An aspartate projected from a helix beside a patch of methionine and leucine side chains, putting a negative charge at the edge of a greasy surface. This was the site on the target, a bacterial T6SS transcription factor RovC-like DNA binding domain-containing protein, whose sequence here may represent a single domain. The binder was a nanobody of 125 residues.

Target sequence: MRVTISSLQDVPPQGAVVTEYDRRHMTQYMRLLDAAGEGASWQEAAQIILGLDAQKEPERVRLVHDAHLERARWLSSEGYRQLAAGRTG

Starting nanobody: EVQLVESGGGVVQPGGSLRLSCAASGFTFSRYSMYWYRQAAGIERELIAYINVQGIILYVDSVKGRFTISRDNSENTMYLQMNSLRAEDTGLYYCARGTSIRALLLLNAEDLDHWGQGTLVTVSS

Residues were numbered sequentially along each chain rather than by an antibody scheme. Nothing was measured: the structures were predicted, and each mutation's effect was inferred from how a model rated the interface.

The first variant, Y35W in CDR1, gave a predicted gain. The starting nanobody could not be placed reliably on the target, so there were no tyrosine contacts to compare, but W35 lay against target T27, M30 and R31. The broader indole ring probably covered this stretch of helix better than a phenol could, meeting both the methionine and the aliphatic stem of the arginine. This variant became the working design.

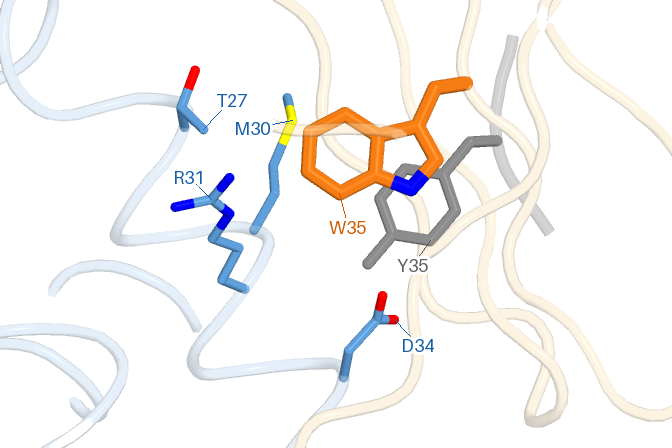
Y35W beside target T27, M30, R31 and D34, with the old side chain in gray, the new one in orange and target residues in blue. Dashes in these pictures mark polar contacts in a single prediction; only those that persist from model to model count as bonds in the text.

S33H, also in CDR1, brought a large predicted loss. Binder S33 had made a hydrogen bond to target D34, the aspartate beside the hydrophobic patch, and with histidine the model found no dependable binding mode. An imidazole can form hydrogen bonds too, but probably not within the short reach that suited the serine hydroxyl.

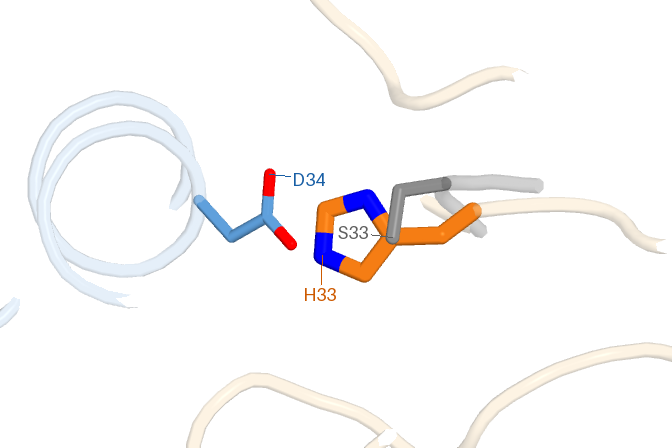
S33H shown with target D34.

A predicted gain followed from L58I in CDR2. The leucine had rested against target M26, M30, L75 and S76; isoleucine kept M30, L75 and S76 and exchanged M26 for L33. Moving the branch closer to the backbone preserved the hydrophobic character while changing the shape, which may have fitted this largely nonpolar surface better. I58 joined W35 in the working design.

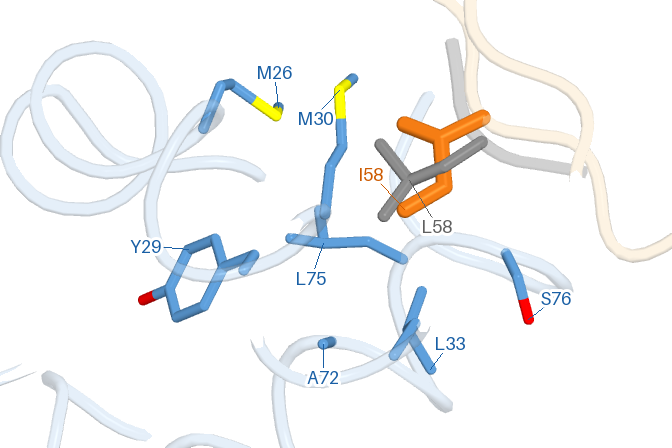
L58I among target M26, M30, L33, L75 and S76.

E110D in CDR3 left the prediction essentially unchanged and was not kept. Neither glutamate nor aspartate made a persistent contact with the target, consistent with an acid that could be shortened at little cost.

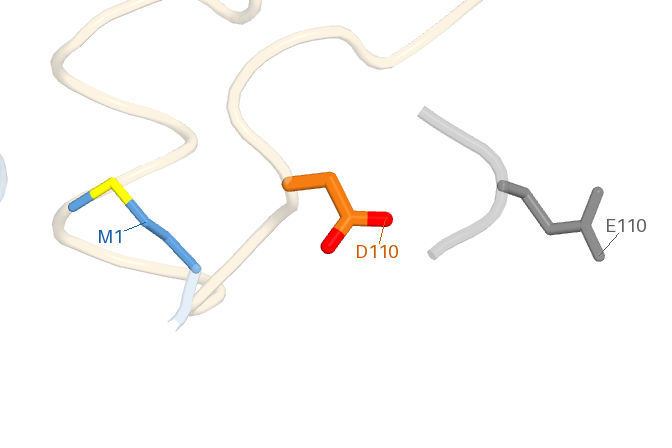
E110D with target M1, the earlier binder superimposed on the new pose.

The CDR3 pair S100N/D113Y produced a predicted loss. Binder residue 100 only grazed target E38, whether serine or asparagine, while Y113 brushed target R31 where D113 had made no lasting contact. Removing a negative charge in the neighborhood of an arginine might have been unfavorable, but such marginal contacts explained little, and the effects of the two mutations could not be separated.

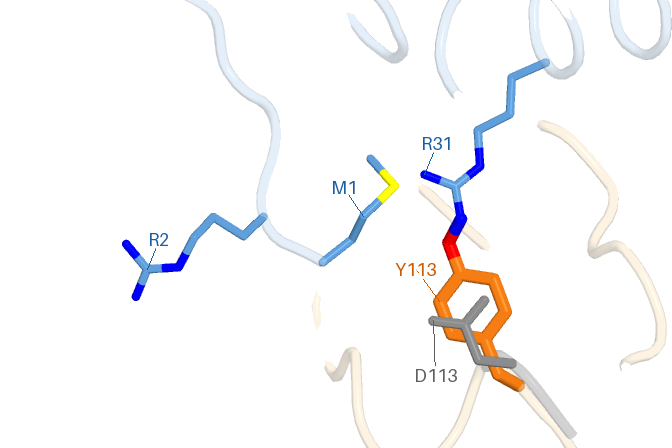
D113Y shown with target M1, R2 and R31.

With Y50T/D113T, in CDR2 and CDR3 respectively, the predicted loss was large. Binder Y50 had packed against target M30, L33 and D34 while hydrogen bonding to the M30 backbone and to D34, whereas D113 had no stable partner on the target. The variant no longer had a well-defined placement. Threonine retains a hydroxyl but lacks the ring and the reach of tyrosine, making Y50T the likelier cause, although this pair alone could not establish that.

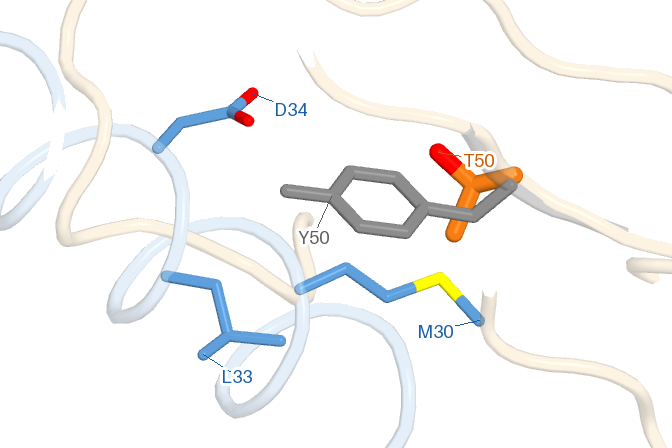
Y50T overlaid on the earlier design's pose, with target M30, L33 and D34.

A109I in CDR3 also led to a large predicted loss. A109 had made no consistent contact with the target, yet the isoleucine variant could not be positioned with confidence, so the contacts did not explain the result. One possibility was that a bulky, branched side chain disturbed the conformation of the loop.

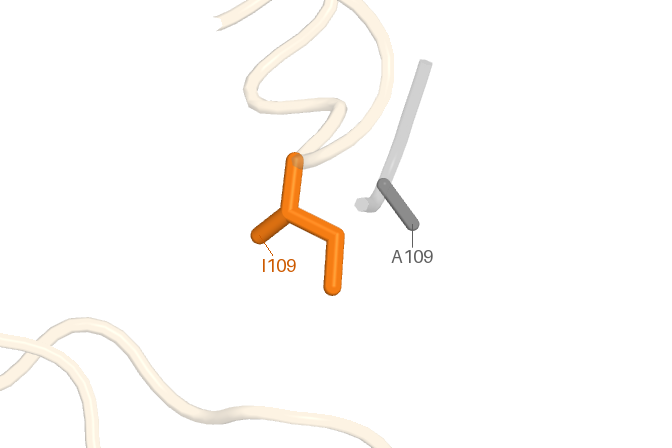
A109I, with no target residue near enough to be drawn.

N52H in CDR2 caused a steep predicted loss. The asparagine had made only glancing contact with target L33 and D34, but with histidine the arrangement of the complex became uncertain. A lightly touching residue can still occupy a confined space, and there may have been no room for a ring so near the aspartate.

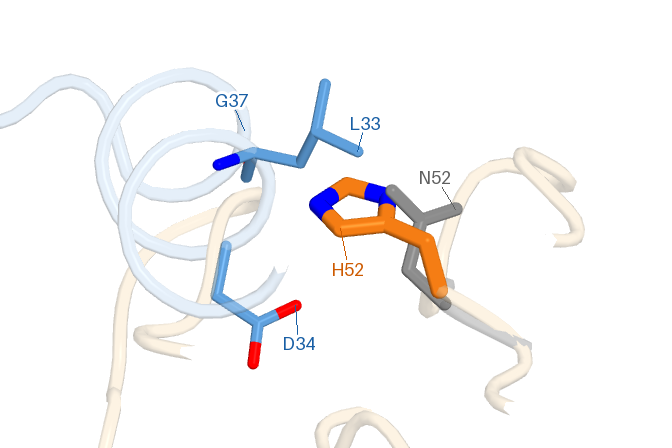
N52H overlaid on the earlier design's pose, with target L33, D34 and G37.

Back in CDR1, S33A resulted in a large predicted loss. Alanine removed the hydroxyl that had bonded to target D34, and no reliable pose remained. Crowding could have accounted for histidine at this position but hardly for alanine, so the simplest reading of both variants was that the serine's hydrogen bond itself mattered.

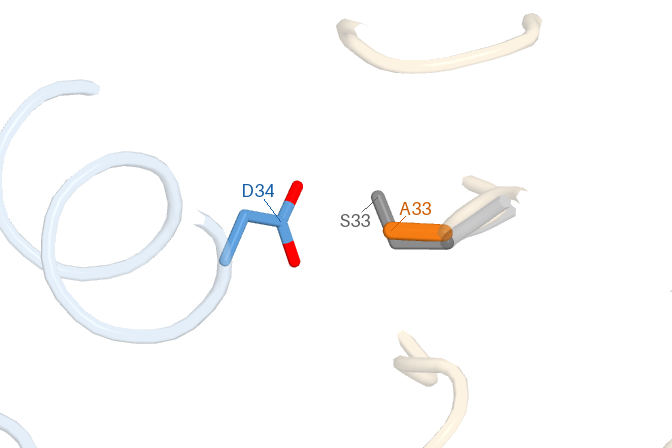
S33A overlaid on the earlier design's pose, with target D34.

L105I in CDR3 came out as a predicted loss. Both leucine and isoleucine leaned on target I48, so no change of partner explained it. The same substitution had helped at binder position 58; here, branching next to the backbone may have suited the local packing or the loop less well.

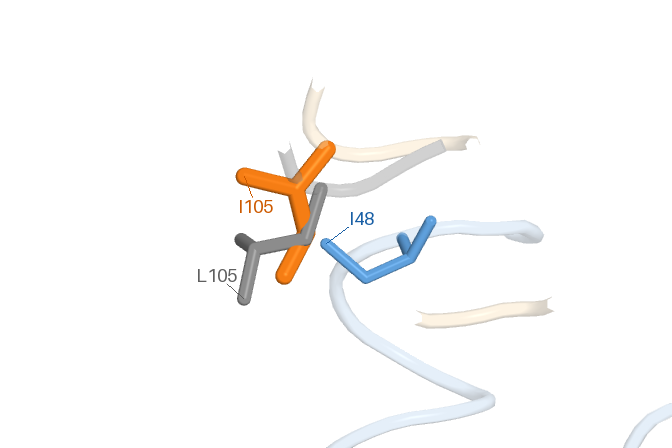
L105I beside target I48.

For Y50K in CDR2, the result was a large predicted loss. The tyrosine's packing against target M30, L33 and D34 and its hydrogen bonds gave way to a complex with no trustworthy geometry. Lysine could in principle pair with D34, but a flexible, charged chain apparently could not replace a flat ring tipped with a hydroxyl. This time position 50 was changed alone, which strengthened the suspicion that had fallen on Y50T.

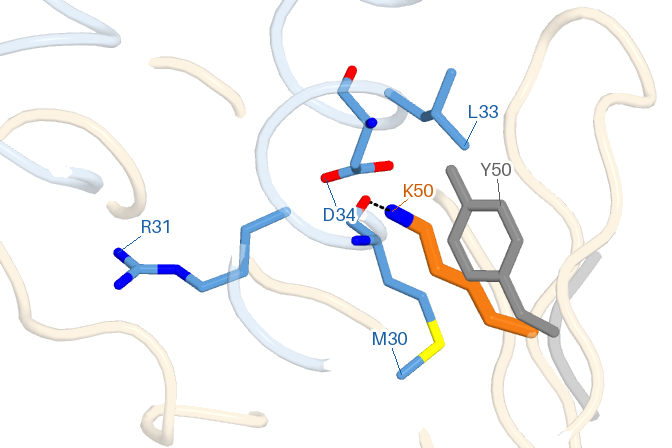
Y50K shown with target M30, R31, L33 and D34.

W35Y/I58Y, spanning CDR1 and CDR2, gave a heavy predicted loss. W35 had covered target T27, M30 and R31, and I58 had met M30, L33, L75 and S76; with both replaced, the model could not settle on a pose. The reversion undid an earlier gain and may have been sufficient by itself, so the variant said little about whether tyrosine could fit at position 58.

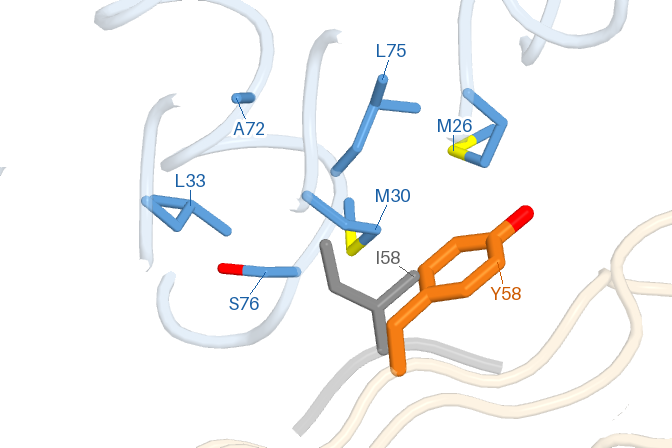
I58Y among target M26, M30, L33, A72, L75 and S76.

A large predicted loss also accompanied N52Y in CDR2. The asparagine's light touch on target L33 and D34 was again replaced by an unresolved binding mode. Histidine and tyrosine had now behaved alike, suggesting that this position could not accommodate an aromatic ring, or that the small amide helped to shape the loop.

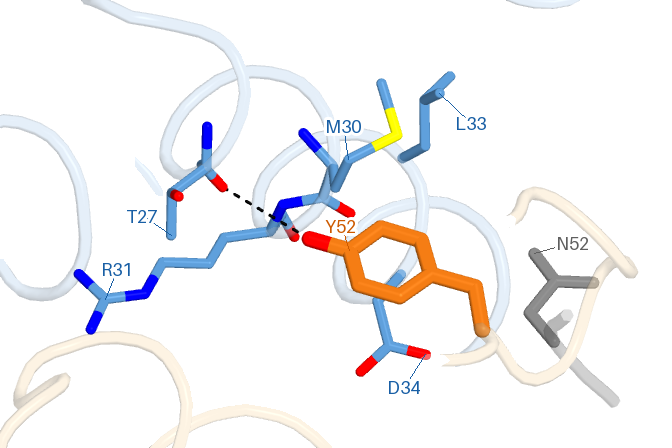
N52Y shown with target T27, M30, R31, L33 and D34.

I56Q/S100T, in CDR2 and CDR3, yielded a predicted gain. Before and after, binder residue 56 skimmed target L33 and S76, and residue 100 skimmed target E38. The visible change lay elsewhere, as binder I58 picked up packing against target M26. Glutamine may have suited a partly exposed rim position, or threonine may have steadied CDR3, but neither was tested alone. Both were carried into the working design.

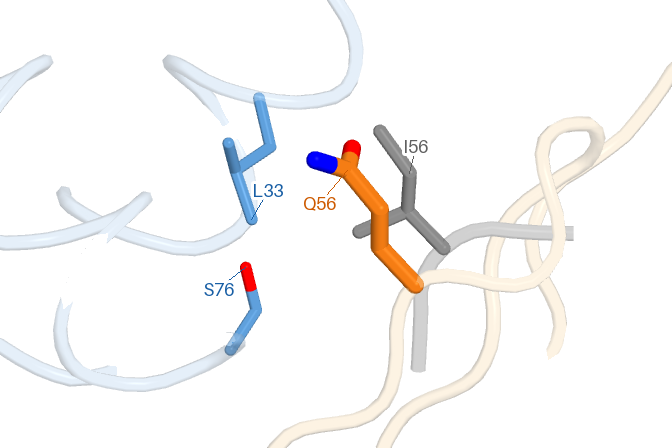
I56Q beside target L33 and S76.

Q56P/L104P, in the same two loops, ended in a large predicted loss. Q56 had been at the fringe of target L33 and S76, while L104 had packed against target R31 and I48; the double proline variant had no convincing placement. Proline restricts the backbone and removes its amide hydrogen, so distortion of either loop was plausible, as was the loss of the leucine's packing.

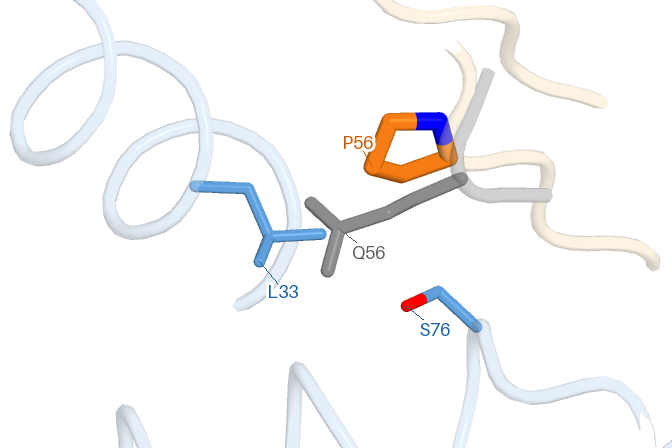
Q56P beside target L33 and S76.

E110D in CDR3, now made in the updated working design, was again about neutral in the prediction. Neither acid engaged the target steadily. Elsewhere in the loop, binder I101 gained packing against target A35 and lost it against I48, an exchange with no evident net benefit, and E110 was retained.

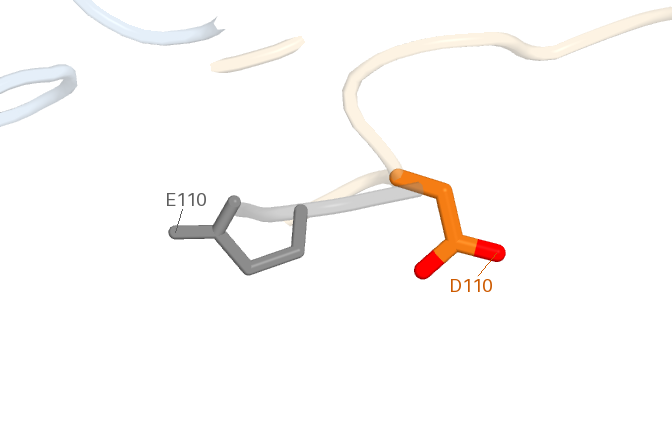
E110D, the earlier binder superimposed on the new pose, with no target residue near enough to be drawn.

The best design overall was the one carrying Y35W/I56Q/L58I/S100T. It represented a large predicted gain over the starting nanobody, although confidence in its modelled interface was only moderate.

Final nanobody: EVQLVESGGGVVQPGGSLRLSCAASGFTFSRYSMWWYRQAAGIERELIAYINVQGQIIYVDSVKGRFTISRDNSENTMYLQMNSLRAEDTGLYYCARGTTIRALLLLNAEDLDHWGQGTLVTVSS

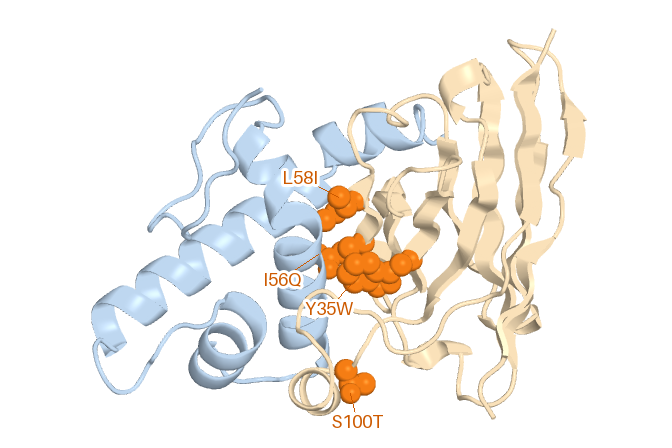
The whole final complex, with the target in pale blue, the binder in pale orange and the side chains that differ from the start as orange spheres.

Taken together, the predictions favored a binder that surrounded target M30 with nonpolar surface and offered well-placed hydroxyls to target D34. That meant a broad tryptophan at binder position 35, a branched isoleucine at 58, a small serine at 33, and a tyrosine at 50 that served both the methionine and the aspartate. CDR3 added a second hydrophobic patch, with I101, L104 and L105 gathered around target I48, leucine preferred to isoleucine at 105, and a backbone hydrogen bond linking I101 to target E38. In the framework, L47 lay against target M26 and M30, and D61 met target V18 and formed a salt bridge with R23, although these two residues, like I101, were never varied.

The binder's periphery allowed more freedom, with glutamine at 56 and threonine at 100 favored as a pair and either acid tolerated at 110. The predictions argued against replacing S33 or Y50, putting a ring at 52, adding branched bulk at 109, or introducing prolines at 56 and 104 together. At 52 and 109 in particular, they favored keeping the side chains small, even though those residues made little or no contact with the target.